The target is acetylglutamate kinase from Xylella fastidiosa.

Target sequence: MGSSHHHHHHSSGLVPRGSHMVIRATTWKDLDLPRLQHLIQSSFRRTLIPHYFETTPLLRAYVSENYRAAVILTKLGNVPYLDKFAVLDDAQGEGLGRAVWSIMREETPQLFWRSRHNNQANAFYYAESDGYYKQDHWKIFWNGLHHFQQIQQCVAHCTQHPPTLID

Starting minibinder: MLEELLKKHNLSIEESEKDPFTIIIKDGDKTSRIPVESSELDGKPNFFSEEFQKDLIEYIKVMFGVK

Modelled complex:
């Protein structure tokens, strides 16, 4: 606590949404990475690849203050890539996932992402996306893309992108 | 030549029942939903502008792996 009273408000972006507080960060240094790693791995029930935070070019992250929901946007192309949308099971009834998603969407007019066919969030993704491309291996979603060449580039990024979670 | 491409490769384009500015492209295994701006209509019912059709044809060729 002490006399560090001024650094918090000037260096971090806390965003209120209803009863929730969301950390907005543009650098991994502003986040508690062990807590974030636990959130991601618990939500997906899978392990992050070695050195994920060191090798992943963060664009922006939105993390609930209690580290129970997060949206991670990365630089996978010219359009923000939704790399992770993680919500703990015990937080799903509280609207915390919707809160971090909504805050992200308010300042992210364009985005794209992929999911596995059995992802429990797919119903949400279908409802929130402007467009999608579905094949046997991937569901690829986007918002705010109106040019086919841009959509094609985003889909190619998704199909070429290696996994960041391992069994 | 959009109609010829669709027939040649057994593809279909459907307008979304819930959103008239959205099309759905299907070939059985693959499906794509694409928003369509009203300015892409060529002033005729059920037609796209020439520029949009050209771009859509290329999209279909790339994404659905057809010629």

All structures and binding changes described here come from a computational model, and none has been observed in an experiment.

The first variant is T31E+R33K, on the binder's third strand. T31 rests against the target's Y132 and K134, while R33 touches Y132 and hydrogen-bonds to S129 and the backbone of Y126. The pair is predicted to improve binding and becomes the baseline. E31 adds a hydrogen bond to Y132 and a salt bridge with K134. K33 gives up the bonds to Y126 and S129 but lies against G131 and Y132, and both positions keep their backbone pairing with the target's strand. The new charge pair is a plausible source of the gain, though the two changes are not tested separately.

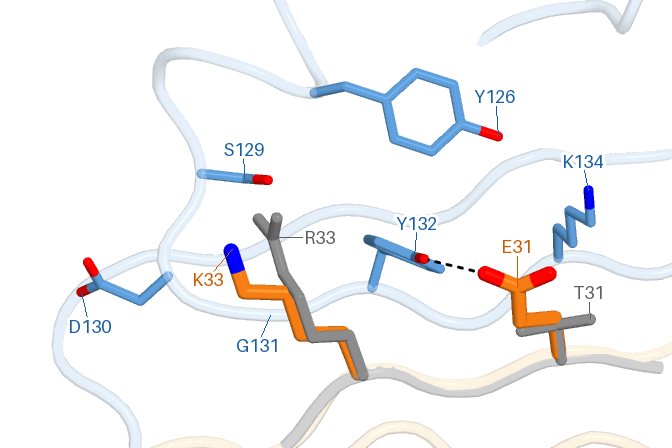
T31E+R33K near the target's S129, Y132 and K134, with old side chains in gray, new ones in orange and target residues in blue. Dashes in these pictures mark polar contacts in a single prediction; only those that persist from model to model count as bonds in the text.

Y59N changes a tyrosine on the binder's second helix that leans on the target's F148 and Q152. This variant is a poorer predicted binder. Asparagine still reaches F148 and makes a hydrogen bond to Q152, but that probably cannot replace the broad surface of an aromatic ring.

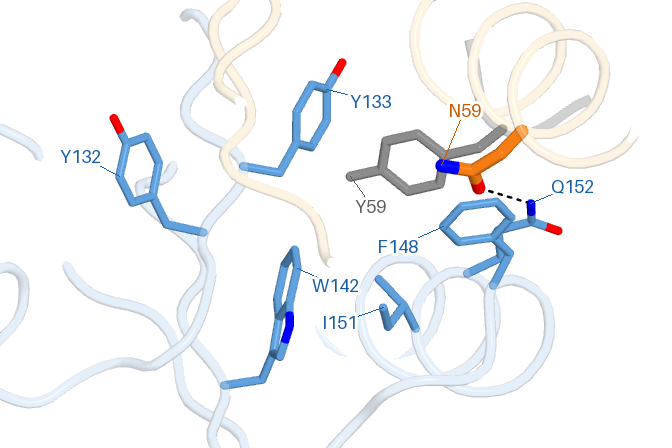
Y59N with the target's F148, I151 and Q152.

P35M replaces a proline on the third strand that only grazes the target's W142, L145, H146 and I151. It comes out ahead in the prediction and joins the baseline. M35 lies against the target's D130 and H146 and forms a backbone hydrogen bond to H146. Elsewhere, the binder's Y59 gains contact with I151, and its M63 with Q152. A longer side chain and a less constrained backbone may both help the strand settle.

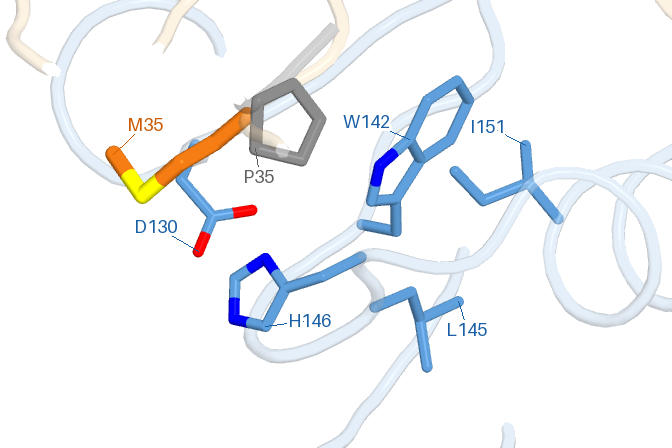
P35M with the target's D130, L145 and H146.

M63A shortens a helix residue that touches the target's Y133, Q152 and V155. The predicted effect is negative. Alanine keeps the contact and backbone hydrogen bond with Y133 but falls short of Q152 and V155, suggesting that methionine's reach across to the target's helix matters.

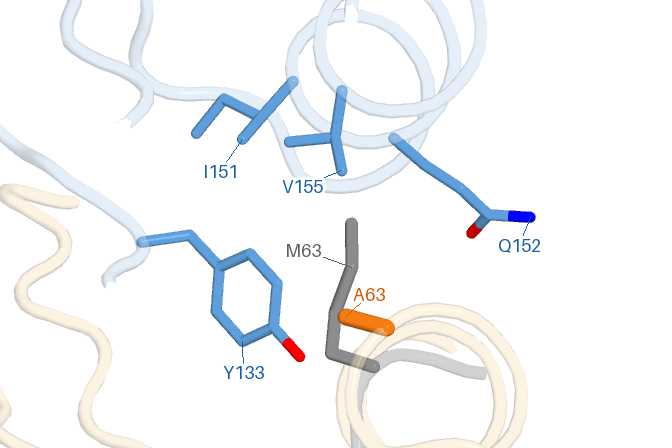
M63A with the target's Y133, Q152 and V155.

E31W puts tryptophan in place of the glutamate that bonds to the target's Y132 and K134. By the model, this variant is much less likely to bind. No reliable bound arrangement emerges, so there are no new contacts to read. Losing the negative charge and adding a bulky ring could both contribute.

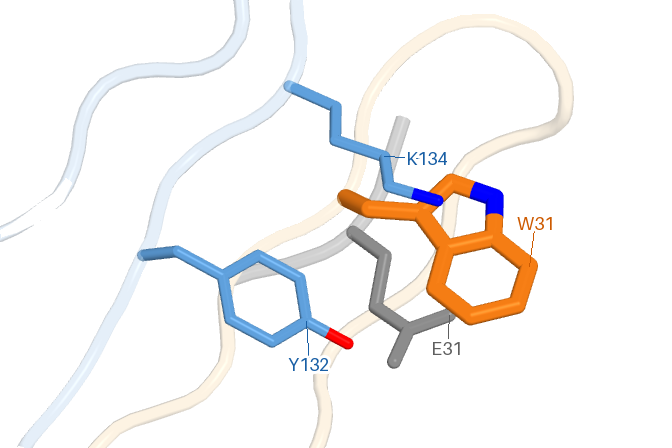
E31W with the target's Y132 and K134.

K33I alters the lysine that lies on the target's Y132 and pairs with its backbone. The variant falls far behind in the prediction. Isoleucine preserves both interactions, and although the binder's M63 loses touch with Q152, the contacts do not explain so large a drop. The site may prefer a long, positively charged side chain, with the target's D130 nearby.

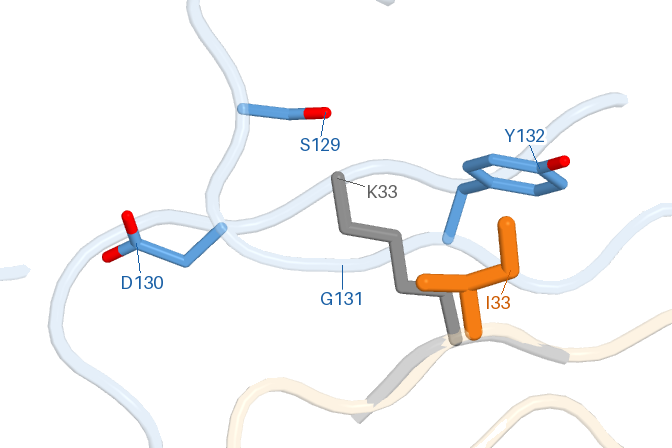
K33I with the target's D130, G131 and Y132.

E31M+M35W changes both the glutamate at the target's Y132 and K134 and the methionine at its D130 and H146. Together they are predicted to impair binding severely. M31 still rests on Y132 and K134, but without the side-chain hydrogen bond or salt bridge. W35 touches H146 but loses the backbone bond to it and the contact with D130. Either set of losses could be responsible.

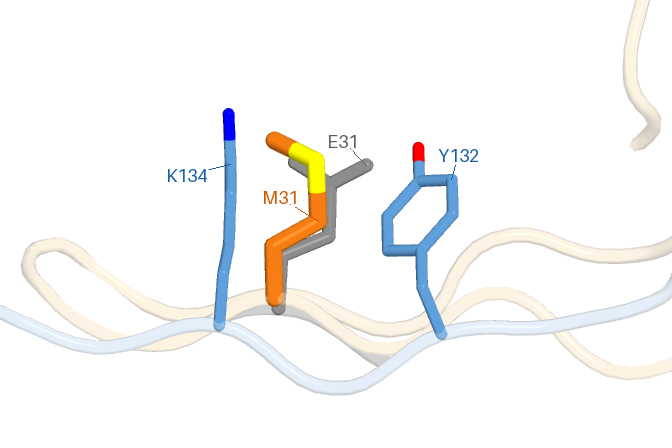
E31M with the target's Y132 and K134.

E31P+E58D pairs a change to the glutamate bonded to the target's Y132 and K134 with one to a helix residue that just brushes Q152. The result is a far poorer predicted binder, which the model cannot place with confidence. Proline is the likelier cause, since it has neither a charge for K134 nor a backbone NH for strand pairing, but E58D is not tested alone.

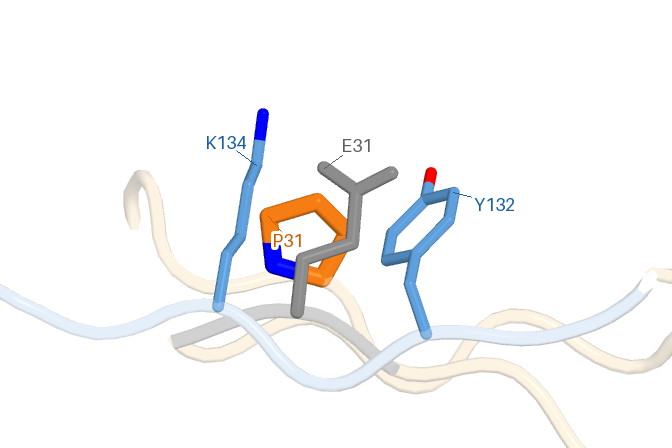
E31P, laid onto the baseline's pose, with the target's Y132 and K134.

Y59W enlarges the ring that now sits against the target's F148, I151 and Q152. The predicted effect is strongly negative, and the binder's position becomes uncertain. Tryptophan's double ring may be too large, or the wrong shape, for the space tyrosine occupies.

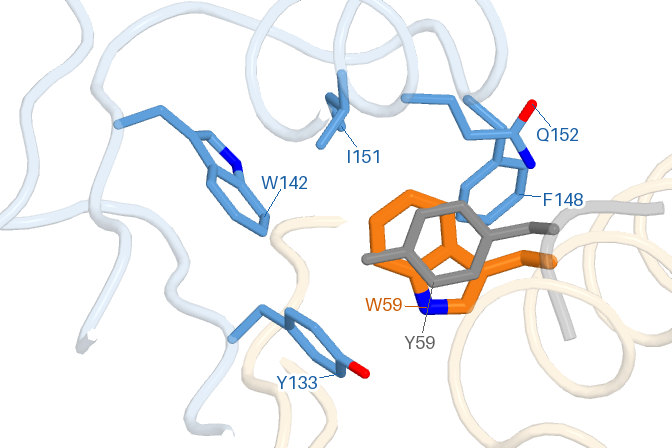
Y59W with the target's F148, I151 and Q152.

S32Y replaces a small strand residue that touches the target's Y133 and hydrogen-bonds to the backbone of Y132. The model rates this variant much less likely to bind and finds no dependable way to dock it. Serine probably occupies a tight spot, where a large ring would push the paired strands apart.

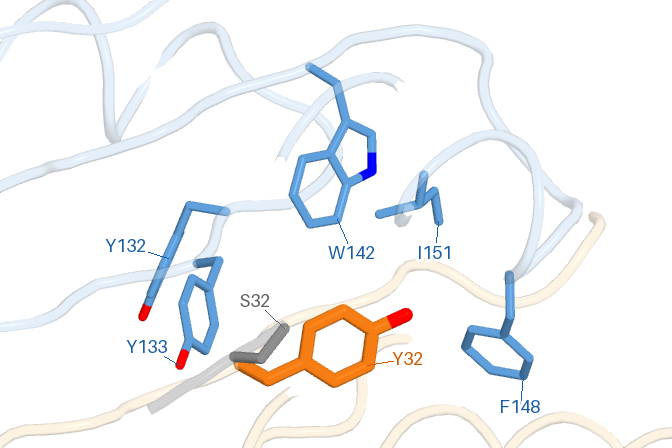
S32Y with the target's Y132, Y133 and W142.

L56F changes one of the binder's helix residues that surround the target's F148. It comes out behind in the prediction. Phenylalanine also touches F148, and the small shifts in contacts elsewhere offer no clear explanation. Leucine may simply fit this cluster more comfortably.

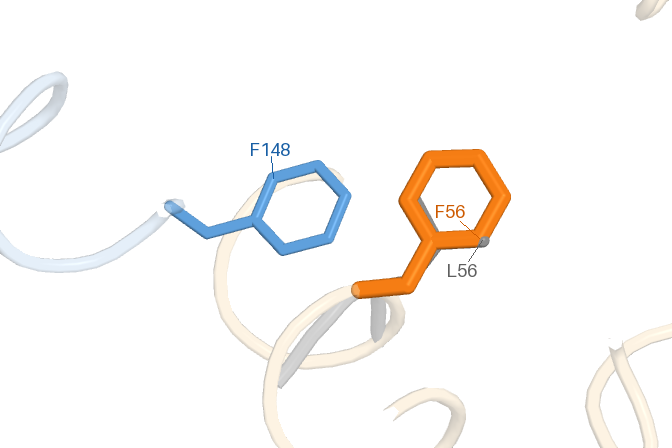
L56F with the target's F148.

Y59F removes the hydroxyl from the tyrosine against the target's F148, I151 and Q152. Predicted binding is essentially unchanged, and the baseline keeps its tyrosine. Phenylalanine touches the same residues, which suggests that the ring does the work and the hydroxyl adds little.

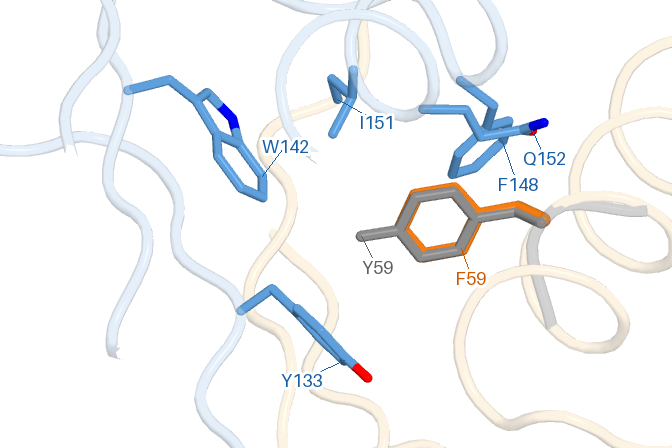
Y59F with the target's F148, I151 and Q152.

Y59E swaps that same ring, at the target's F148, I151 and Q152, for an acidic side chain. This is predicted to impair binding greatly, and no trustworthy complex results. A charge is probably costly beside the nonpolar F148 and I151. Taken together, the changes here point to a single aromatic ring as the best fit.

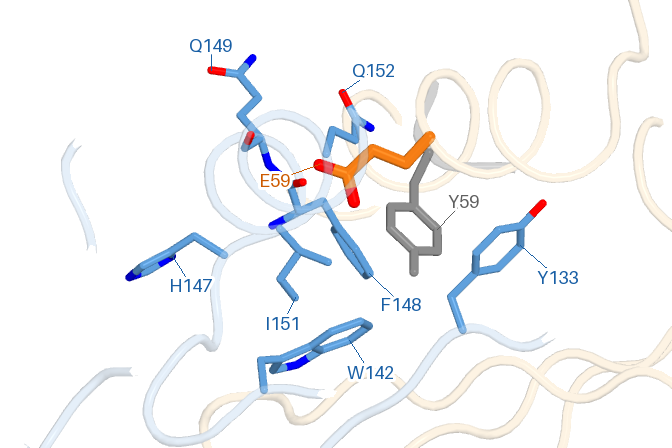
Y59E, laid onto the baseline's pose, with the target's F148, I151 and Q152.

E31G removes the side chain that engages the target's Y132 and K134. The variant is a much poorer predicted binder. At this position only the backbone hydrogen bond with K134 survives, so strand pairing alone appears insufficient. Glycine's flexibility may also loosen the strand.

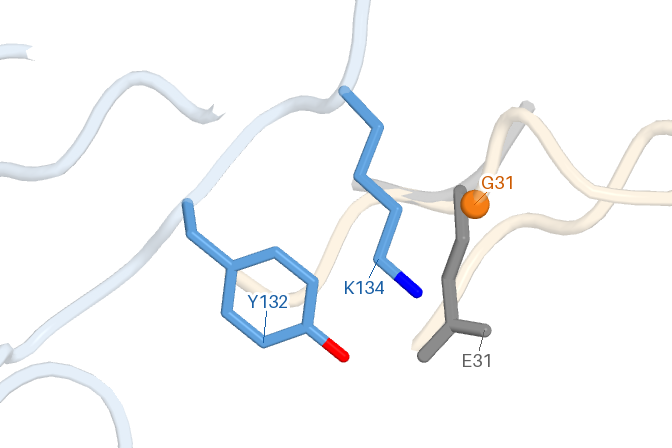
E31G with the target's Y132 and K134.

E31K+M63A reverses the charge facing the target's K134 and trims the methionine that spans Y133, Q152 and V155. The predicted effect is sharply negative, with no well-defined binding mode. M63A alone carried a smaller penalty, so E31K seems to add to it, plausibly by turning attraction to K134 into repulsion.

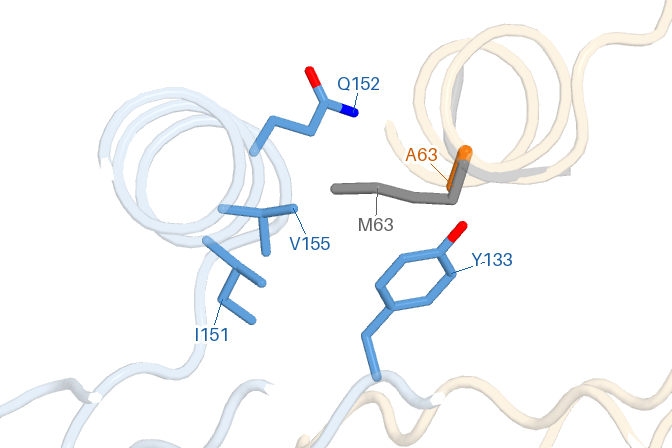
M63A, laid onto the baseline's pose, with the target's Y133, Q152 and V155.

E31D+K33V shortens the glutamate bonded to the target's Y132 and K134, along with the lysine lying on Y132. The pair comes out far behind in the prediction. D31 still touches K134 and pairs with its backbone, but loses the salt bridge and all contact with Y132, so the right charge seems to need the right length. V33 keeps lysine's contacts, yet so did isoleucine, which fared badly. Both changes may be at fault.

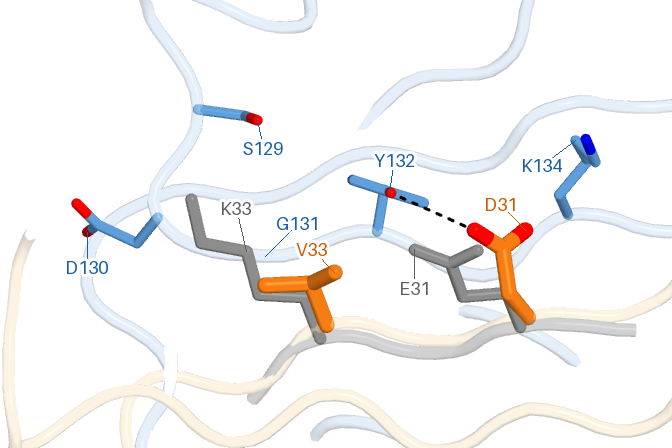
E31D+K33V with the target's G131, Y132 and K134.

F48W changes a binder loop residue that has no lasting contact with the target. The variant is a better predicted binder and becomes the baseline. W48 also stays clear of the target, and the only new contact is between the binder's K33 and the target's G131. That does little to explain the gain, which may come indirectly from the binder's own packing.

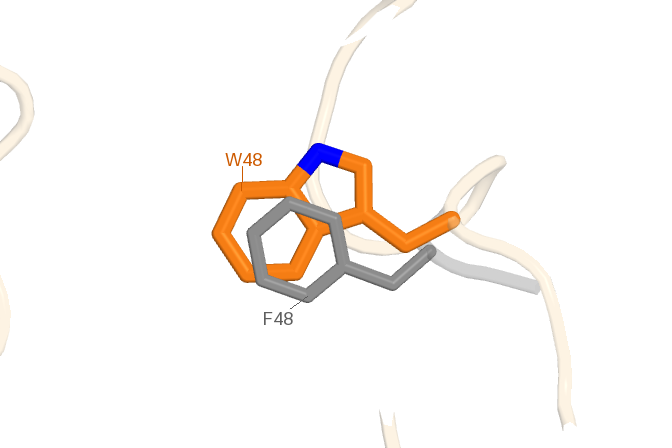
F48W, with no target residue close enough to be drawn.

E37L+L56V alters a loop residue resting on the target's H147 and the helix leucine against F148. By the model, this variant is far less likely to bind. It also docks differently: L37 pairs with the backbone of the target's Y132 and K134 and touches Y133, W142 and F148, while V56 only skims Y132. Position 37 thus takes over strand pairing that belonged to positions 31 and 33. A new hydrophobic residue and weaker packing on F148 may encourage the shift, but their effects cannot be separated.

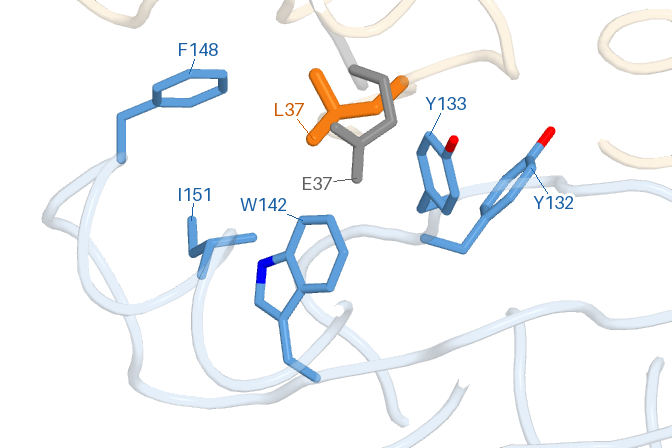
E37L, with the old binder laid onto the new pose, beside the target's Y132, Y133, W142 and F148.

The best design overall carries T31E+R33K+P35M+F48W. It is a far better predicted binder than the starting design, and the model is confident about its interface.

Final minibinder: MLEELLKKHNLSIEESEKDPFTIIIKDGDKESKIMVESSELDGKPNFWSEEFQKDLIEYIKVMFGVK

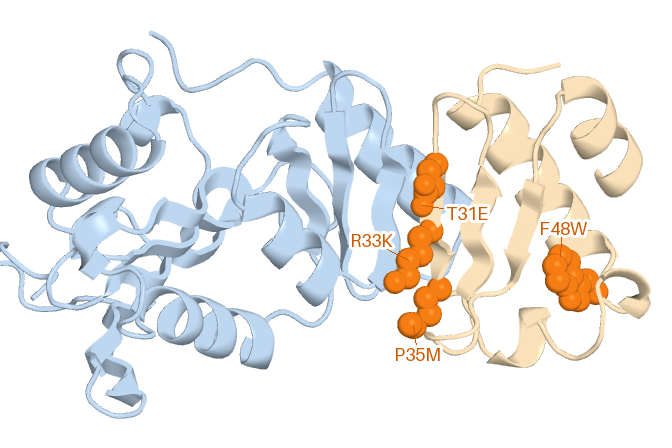
The whole final complex, with the target in pale blue, the binder in pale orange and the side chains that differ from the start as orange spheres.

The predictions favor a binder that pairs a strand with the target's Y132 to K134 and sets a helix against F148, I151, Q152 and V155. On the binder's strand, they favor glutamate at 31, long enough to reach both Y132 and K134, and a small serine at 32. Position 33 does best with a long, basic residue such as lysine, and 35 with a methionine that reaches H146.

On the binder's helix, the model prefers leucine at 56, joining I34, F52 and D55 around the target's F148. It also wants tyrosine or phenylalanine at 59 and a long nonpolar side chain such as methionine at 63. Away from the interface, tryptophan at 48 helps in the prediction for reasons that remain unclear.

The predictions argue against giving up the glutamate at 31, adding bulk at 32 or 56, putting isoleucine at 33 or shortening 63. They also disfavor a small polar residue, an acid or a double ring at 59, and the combination of leucine at 37 with valine at 56, which changes how the binder is modelled to dock.